Researcher: The target is a HIT family protein from the Terrabacteria group: MACFICEKHKGQINQPPGGYILEDEYWLVCHFPFQQAVLGQLVVESKRHFLDFSEMTLEEAQSYGVLMKRLYSALKQLKDYERIYSLMLLEGIPHFHVHLIPRDSNIRTKGIEFLSQNYSCDEEKACEFAIKMRKLLCK

The starting binder is a nanobody of 116 residues: QLQLVESGGGLVQAGGSMRLSCAASGTIEYYEVGWHRQAPGKQRELVAKIFGSSTDYDDSVKGRFTISRDNTKNTVYLQMNSLKVEDTAVYYCAAENGEIRLSYYWGQGTQVTVSS

Predicted complex (target, then binder):
């Protein structure tokens, strides 16, 4: 079955900037490619191939809430973001994944207008961000 | 901002083959890339698309057209075999951010003319 995220998890796609930030029993977390991301934009990807919340196991659902709390807290430790958007559309890749898209207080646009713009960031800064997040989330 | 340039179009006799190329100015690994075509007097229609190793084709071209990608060259190809006069159109390459789907990047198009 051809699925971009399944291929990515099998190592068939170039590694995310700075490598994966977190891996647990159910989830993988990485920085989105710097060519297409706001600096600090993370992607939470399920290890199991399923579409949305309706198909989660109870264990996956419980672990997801804890994971999201950990990720939001860690992001806010690195920078005092005004908002961190969670975005799940699943139109291109029907495999559970959520973008965490941070918005700095200095950014004029908000909400849908902000989310609809094309972003990029510096490759080295994306890698450094991923490394800092990994250290922060690892004891 | 991603730039796309199509090439490989031209005149070909019915039954013949042609390969279109879509060269991108940067990495396309995280883009869904598609070929669209617009025949005279018709609306632009999706012909084939690829994201990772996943492909999808319009029924009118299944078995005759093959989409593929070379991420090291940032290029997507459309191999067109058993061409029919009905395949005559301007062919456009488009890339969409495969995770967010809020914007497309389009090429300028390349003319494909199939003569009987």
């Amino acid at each position: 079955m051809a699925c971009f995220i399944c291929e990515k998890h099998k190592g068939q796609i170039n590694q995310p900037p700075g490598g994966y930030i977190l891996e647990d029993e159910y989830w993988l977390v990485c920085h989105f490619p710097f060519q297409q991301a706001v600096l600090g934009q993370l992607v939470v990807e399920s290890k199991r191939h399923f579409l949305d919340f309706s198909e989660m196991t109870l264990e996956e659902a419980q672990s997801y809430g804890v994971l999201m709390k950990r990720l939001y807290s860690a992001l806010k430790q690195l920078k005092d973001y005004e908002r961190i958007y969670s975005l799940m559309l699943l139109e291109g890749i029907p495999h559970f994944h959520v973008h965490l898209i941070p918005r700095d207080s200095n950014i004029r646009t908000k909400g849908i207008e902000f989310l609809s713009q094309n972003y990029s960031c510096d490759e080295e800064k994306a890698c450094e961000f991923a490394i800092k997040m990994r250290k922060l989330l690892c004891k | 901002q991603l730039q796309l340039v199509e090439s490989g179009g031209g005149l070909v006799q019915a039954g013949g083959s042609m390969r279109l190329s879509c060269a991108a100015s940067g990495t396309i690994e995280y883009y869904e890339v598609g070929w669209h075509r617009q025949a005279p007097g018709k609306q632009r229609e999706l012909v084939a698309k690829i994201f990772g190793s996943s492909t999808d084709y319009d029924d009118s071209v299944k078995g005759r057209f093959t989409i593929s990608r070379d991420n090291t060259k940032n290029t997507v190809y459309l191999q067109m075999n058993s061409l029919k006069v009905e395949d005559t159109a301007v062919y456009y390459c488009a890339a969409e951010n495969g995770e967010i789907r809020l914007s497309y990047y389009w090429g300028q198009g390349t003319q494909v003319t199939v003569s009987s």

How does it sit on the target?

Modeller: All three binding loops take part. Numbering each chain sequentially, CDR1 uses Glu29 to reach target Ile13 and Asn14, while Tyr30 lies against a patch including target Phe4, Phe32 and Pro33. CDR2 meets the target's N-terminal region, with Ser53 hydrogen-bonded to target Glu7. CDR3 places Glu99 among target Phe32, Ile93, His97 and His99, then continues toward target Ser116 and Asn118. Every structure here is computed, and every binding effect is judged from those predictions rather than measured.

Researcher: In the first round, is Gly98→Pro bad news for binding?

Modeller: Neither good nor bad, by the prediction. This CDR3 glycine only grazes target Gly92 and Ile93. Proline rests against Gly92, and binder Asn97 gains a hydrogen bond to target Gln36, but binder Phe51 loses its own contact with Gly92. The changes may cancel out. The starting design remains the current lead.

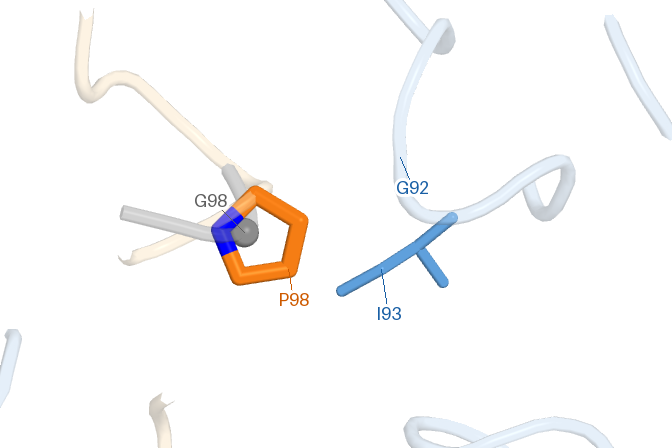
Gly98→Pro is shown with the old side chain in gray, the new one in orange, and target Gly92 and Ile93 in blue. Throughout, dashed lines are the polar contacts of just the one model drawn; the text follows the consensus of the predictions, so the two can differ.

Researcher: Should I expect Asn97→His to leave binding intact, or change it?

Modeller: Expect a change for the worse, so asparagine stays. It sits in CDR3, just brushing target Phe32 and Gln36, and with histidine no reliable pose emerges. The ring may be hard to accommodate, but such light contacts explain little.

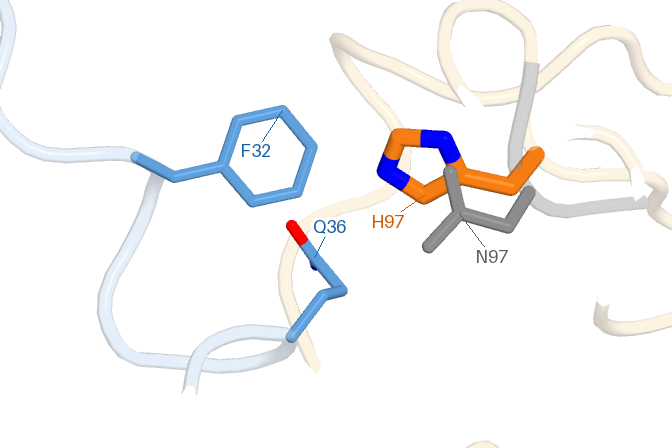
Asn97→His is shown beside target Phe32 and Gln36.

Researcher: Does Glu99→Trp retain, exceed or fall short of the current lead's binding?

Modeller: It exceeds it in the prediction. Glutamate hydrogen-bonds to target His97 and His99, but holds its negative charge near target Glu45, in partly nonpolar surroundings. Tryptophan gives up those bonds, lies against both histidines, keeps target Phe32 and Ile93, and reaches target Phe4 and Ile5. Filling this pocket and removing the repulsion probably outweigh losses elsewhere, including binder Tyr30's hydrogen bond to target Lys8. Trp99 is carried forward.

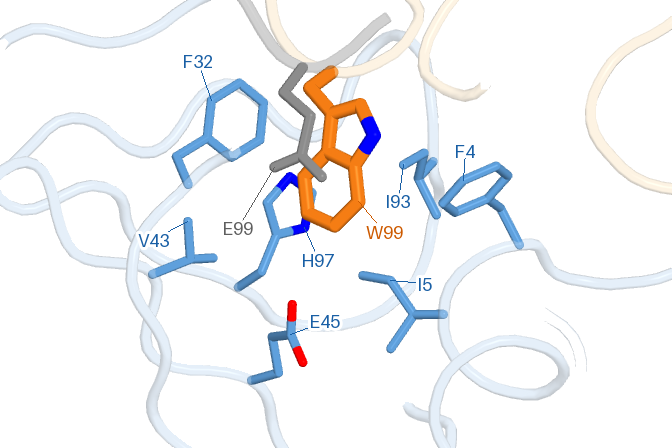
Glu99→Trp is shown among target Phe4, Ile5, Phe32, Val43, Glu45, Ile93 and His97.

Researcher: Does Arg101→Ile improve recognition of the target?

Modeller: Yes, predicted recognition improves. In CDR3, arginine lies along target Glu91 and Gly92, whereas isoleucine settles against target Ser116. Arginine forms no salt bridge there, so a compact, uncharged side chain may simply cost less to hold at the interface. Ile101 joins the current lead.

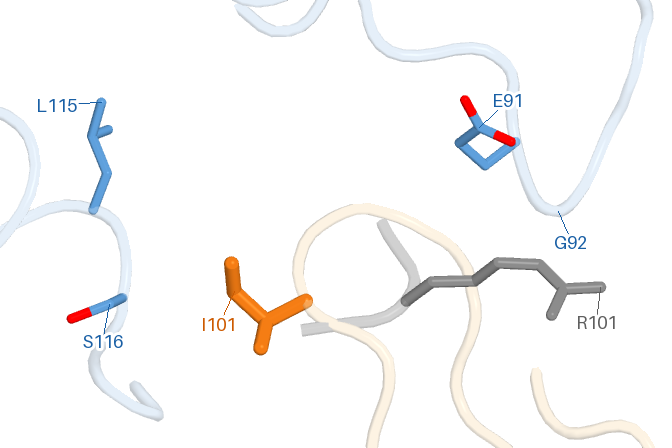
Arg101→Ile is shown with target Glu91, Gly92, Leu115 and Ser116.

Researcher: Does the Trp99→Gly variant hold on more tightly?

Modeller: Seemingly not; its modelled grip loosens sharply. Glycine has no side chain to replace the ring lying against target Phe4, Ile5, Phe32, Ile93 and His97, and the variant cannot be placed with confidence. That suggests Trp99 is an anchor, and it stays.

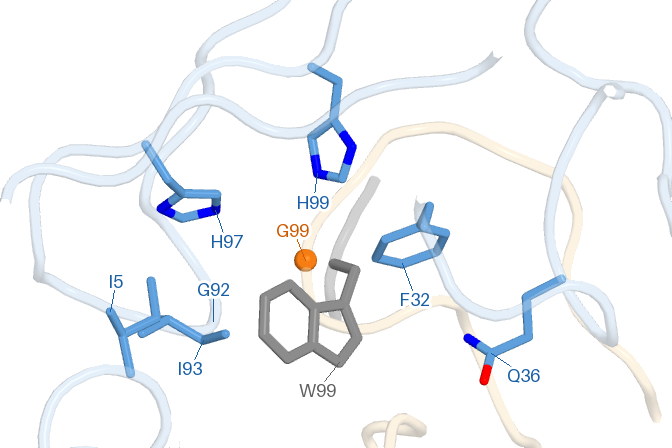
Trp99→Gly is shown near target Ile5, Phe32, Ile93, His97 and His99.

Researcher: My colleague thinks Ser54→Tyr binds more poorly than the current lead. Is that true?

Modeller: Yes, the prediction agrees. This CDR2 serine touches target Met1 and hydrogen-bonds to the backbone of target Ala2. Tyrosine keeps the Met1 contact but loses the bond, probably because its hydroxyl lies much farther out. CDR3 contacts also shift, with Ile101 trading target Ser116 for Glu91. Serine is retained.

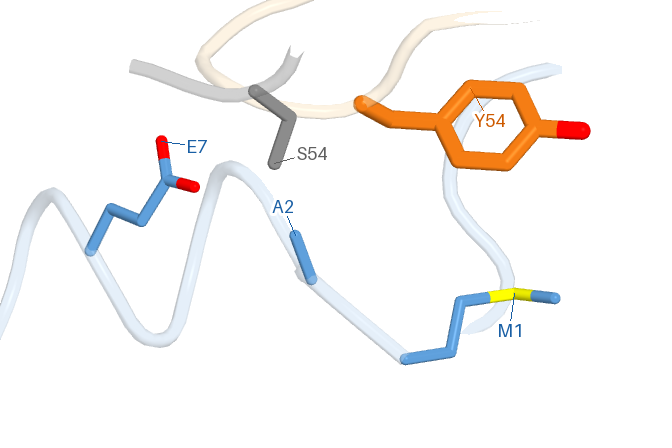
Ser54→Tyr is shown beside target Met1, Ala2 and Glu7.

Researcher: Is Ser53→Thr bad news for binding?

Modeller: No, it is predicted to be good news. Threonine preserves both the backbone and side-chain hydrogen bonds to target Glu7. Elsewhere, binder Asn97 gains a bond to target Gln36, while binder Tyr30 leaves target Ile13. The branched side chain might steady CDR2, though the contacts do not clearly explain the gain. Thr53 joins Trp99 and Ile101 in the current lead.

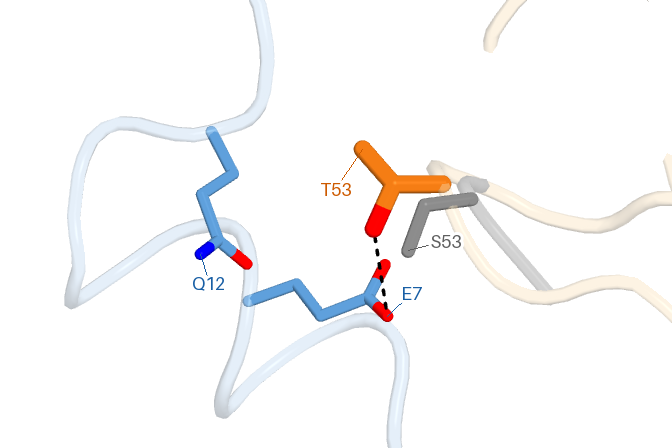
Ser53→Thr is shown with target Glu7 and Gln12.

Researcher: With Thr53 in place, should I expect Trp99→Gly to leave binding intact, or change it?

Modeller: Expect it to become much worse again. Removing the ring takes away its packing in the pocket around target Phe4, Phe32 and Ile93, and the pose becomes uncertain. The gain in CDR2 apparently cannot make up for an empty pocket, so the current lead stands.

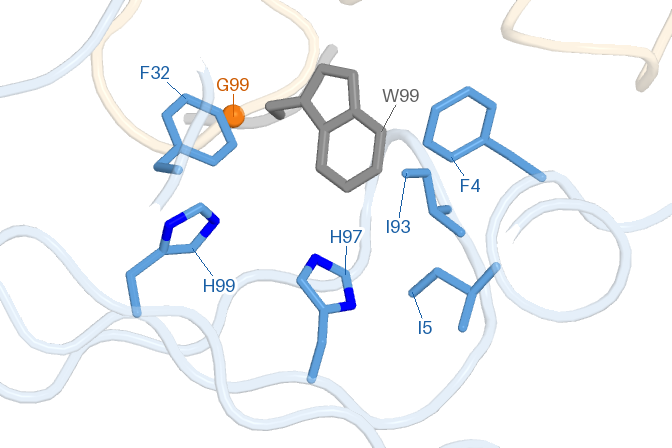
Trp99→Gly is shown among target Phe4, Ile5, Phe32, Ile93, His97 and His99.

Researcher: Does Ser54→Arg match, exceed or fall short of the current lead?

Modeller: Its computed binding falls short. Serine fits against target Met1 and Ala2 and bonds to the Ala2 backbone. Arginine only skims these and target Glu7, forming no salt bridge, and binder Lys49 loses touch with Met1. As with tyrosine, a long side chain seems unable to replace a close hydrogen bond. Ser54 stays.

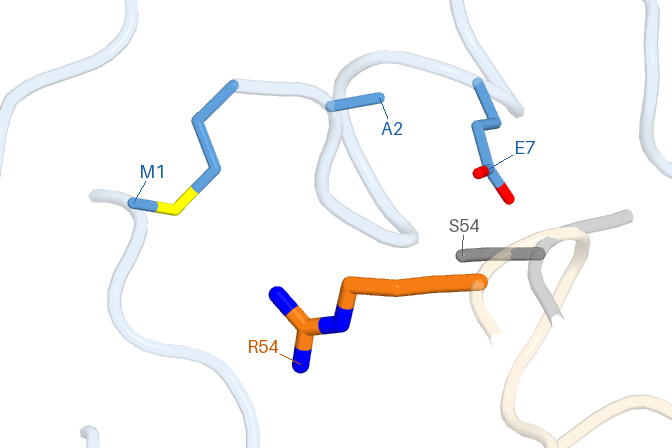
Ser54→Arg is shown near target Met1, Ala2 and Glu7.

Researcher: Does Glu32→Phe confer better recognition?

Modeller: No, predicted recognition worsens greatly, and the substitution is dropped. This CDR1 glutamate hardly reaches target Met1. Phenylalanine finds target Gly92, but among other shifts, binder Lys49 loses target Met1 and binder Ser54 loses its packing against target Ala2. The ring may disturb how CDR2 sits, although these changes do not fully explain so large a loss.

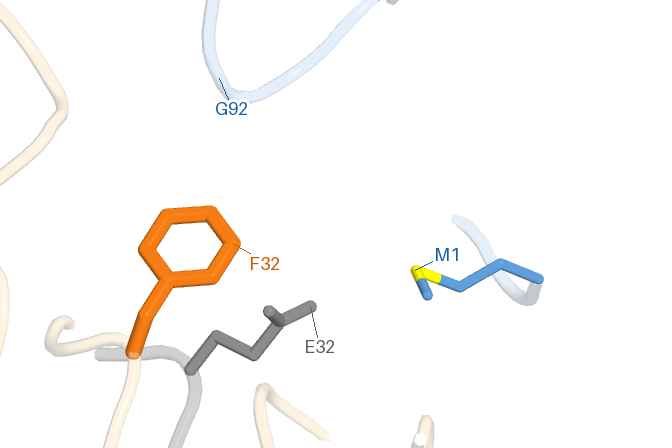
Glu32→Phe is shown with target Met1 and Gly92.

Researcher: Does the Trp99→Tyr variant grip the target more tightly?

Modeller: Seemingly not; its predicted grip is far looser. Yet tyrosine keeps tryptophan's partners, adds target Val43 and His99, and hydrogen-bonds to target Lys8 and Glu45. Meanwhile, binder Gly98 loses a backbone hydrogen bond with target Gly92, and CDR2 loses packing on target Met1 and Ala2. Burying the hydroxyl may be costly, or the smaller ring may shift the loops. More contacts need not mean a better fit, and Trp99 remains.

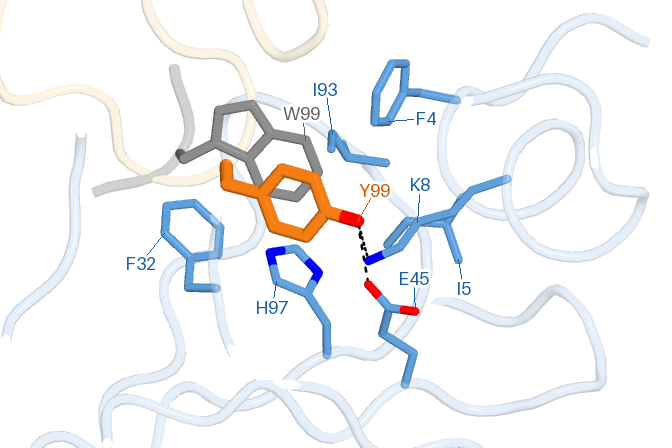
Trp99→Tyr is shown among target Phe4, Ile5, Lys8, Phe32, Glu45, Ile93 and His97.

Researcher: My colleague suspects Tyr31→Val weakens binding. Do you agree?

Modeller: Yes, modelled binding is weaker. In CDR1, Tyr31 leans on target Gln36, while valine makes no lasting contact with the target, presumably because it is too short. Contacts gained elsewhere, such as binder Thr53 with target Gln12, apparently do not compensate. Tyrosine is kept.

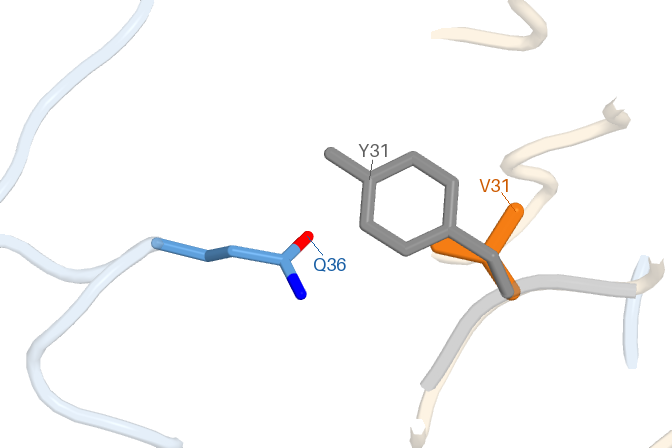
Tyr31→Val is shown beside target Gln36.

Researcher: Would Glu29→Arg be bad news for the binder?

Modeller: Yes, very bad news for predicted binding. Glutamate lies against target Ile13 and Asn14, hydrogen-bonding to both the backbone and side chain of Asn14. Arginine yields no dependable pose. It is longer, oppositely charged and a hydrogen-bond donor, so it probably cannot take over glutamate's role as an acceptor. Glu29 stays.

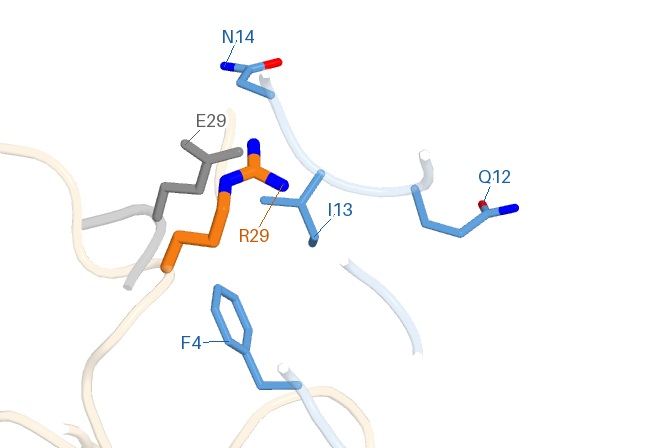
Glu29→Arg is shown with target Phe4, Gln12, Ile13 and Asn14.

Researcher: Should Gly52→Thr leave binding intact, or change it?

Modeller: It is predicted to change it greatly for the worse. This CDR2 glycine makes only glancing contact with target Phe4, Glu7 and Ile13, yet threonine leaves the pose unresolved. There may be no room for a side chain, or the loop may need a backbone shape that glycine adopts easily. The current lead is unchanged.

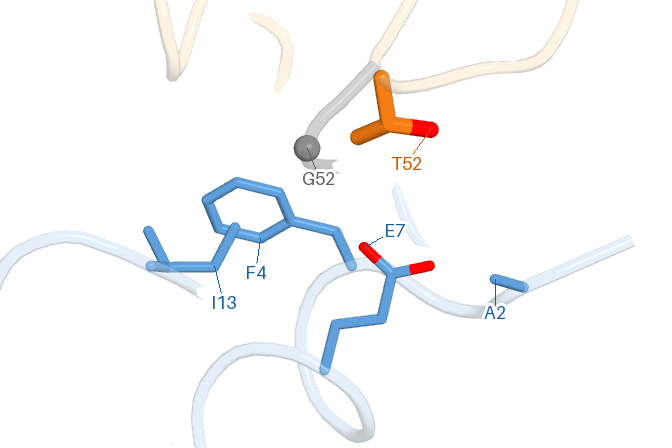
Gly52→Thr is shown near target Ala2, Phe4, Glu7 and Ile13.

Researcher: Does Ile101→Thr retain the current lead's binding, exceed it or fall short?

Modeller: It roughly retains it, as computed. Isoleucine touches target Ser116 and Gln117. Threonine keeps Ser116 and hydrogen-bonds to target Asn118, while binder Asn97 loses its bond to target Gln36. Both side chains are compact and branched, which suggests that shape matters more here than being nonpolar. Without a clear gain, Ile101 stays.

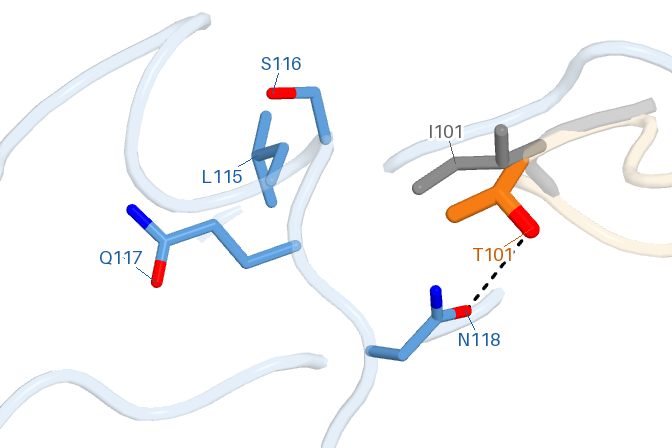
Ile101→Thr is shown beside target Leu115, Ser116, Gln117 and Asn118.

Researcher: Does Trp99→Arg improve recognition?

Modeller: No, modelled recognition is far worse, and tryptophan is retained. Arginine might seem a partner for target Glu45, but the variant has no trustworthy pose. A flexible, charged chain probably makes a poor replacement for a broad ring against target Phe4, Ile5, Phe32 and Ile93.

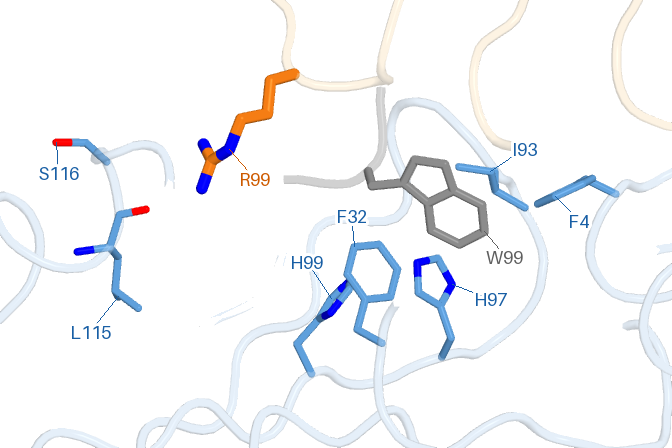
Trp99→Arg is laid onto the earlier design's pose, with target residues including Phe4, Phe32, Ile93, His97 and His99.

Researcher: Does the Asp56→Glu variant hold on more tightly?

Modeller: Seemingly not; its predicted grip stays similar. This CDR2 aspartate rests on target Met1. Glutamate keeps the charge but scarcely meets Met1, and binder Tyr31 loses contact with target Gln36. These shifts appear tolerable, and the round leaves the current lead as it is.

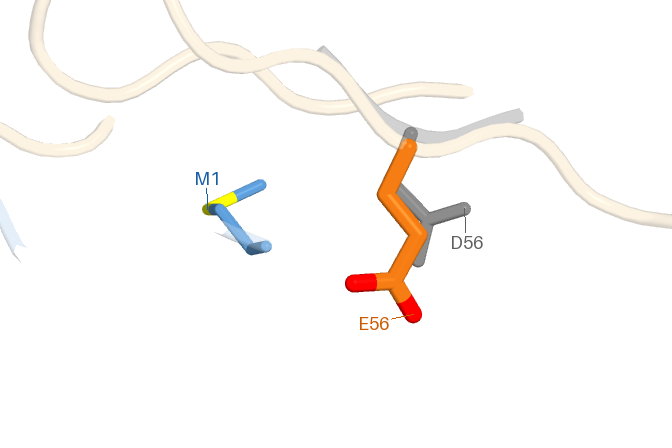
Asp56→Glu is shown with target Met1.

Researcher: Is my colleague correct that Tyr30→Ile binds more poorly?

Modeller: Yes, far more poorly in the prediction. The CDR1 tyrosine nestles against target Phe4, Phe32 and Pro33, and with isoleucine no convincing pose is found. A flat ring suits aromatic and proline surfaces, so being hydrophobic is probably not enough. Tyr30 stays.

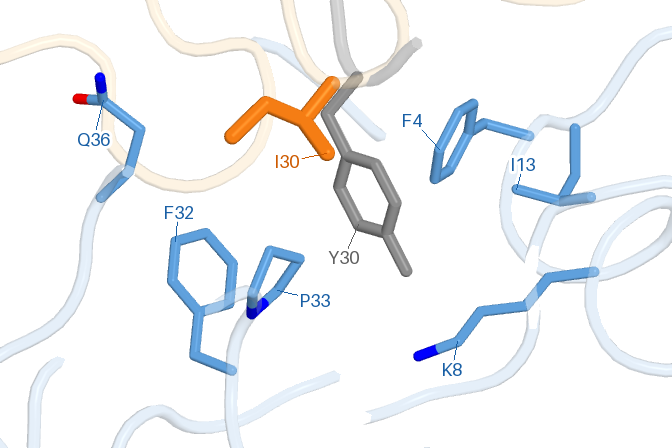
Tyr30→Ile is shown among target Phe4, Lys8, Ile13, Phe32, Pro33 and Gln36.

Researcher: Which design is best overall?

Modeller: The one carrying Ser53→Thr/Glu99→Trp/Arg101→Ile, which has a confidently modelled interface and is predicted to bind far better than the start: QLQLVESGGGLVQAGGSMRLSCAASGTIEYYEVGWHRQAPGKQRELVAKIFGTSTDYDDSVKGRFTISRDNTKNTVYLQMNSLKVEDTAVYYCAAENGWIILSYYWGQGTQVTVSS

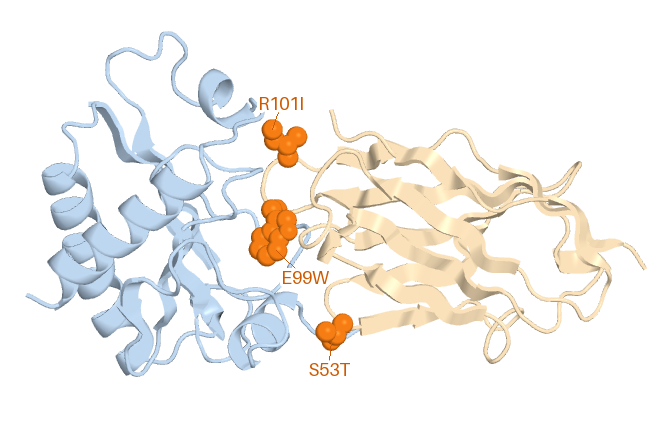
The whole final complex is shown with the target in pale blue, the binder in pale orange, and the side chains of Ser53→Thr/Glu99→Trp/Arg101→Ile as orange spheres.

Researcher: What does this target want from a binder?

Modeller: The predictions favor an aromatic core: Trp99 in the pocket lined by target Phe4, Ile5, Phe32, Ile93 and His97, with Tyr30 alongside and Tyr31 reaching target Gln36. Around it they favor well-placed hydrogen bonds, from Glu29 to target Asn14, Thr53 to target Glu7, and the small Ser54 to the backbone of target Ala2. At binder position 101 they prefer a compact, branched residue, isoleucine or threonine, while Pro98 and Glu56 are tolerated without benefit.

On the binder, they argue against glycine, tyrosine or either charged residue tried at 99, against losing the rings at 30 and 31, and against reversing the charge at 29. They also disfavor long side chains at 54 and the bulkier replacements tried for Glu32, Gly52 and Asn97, even though those three make only light or occasional contact with the target.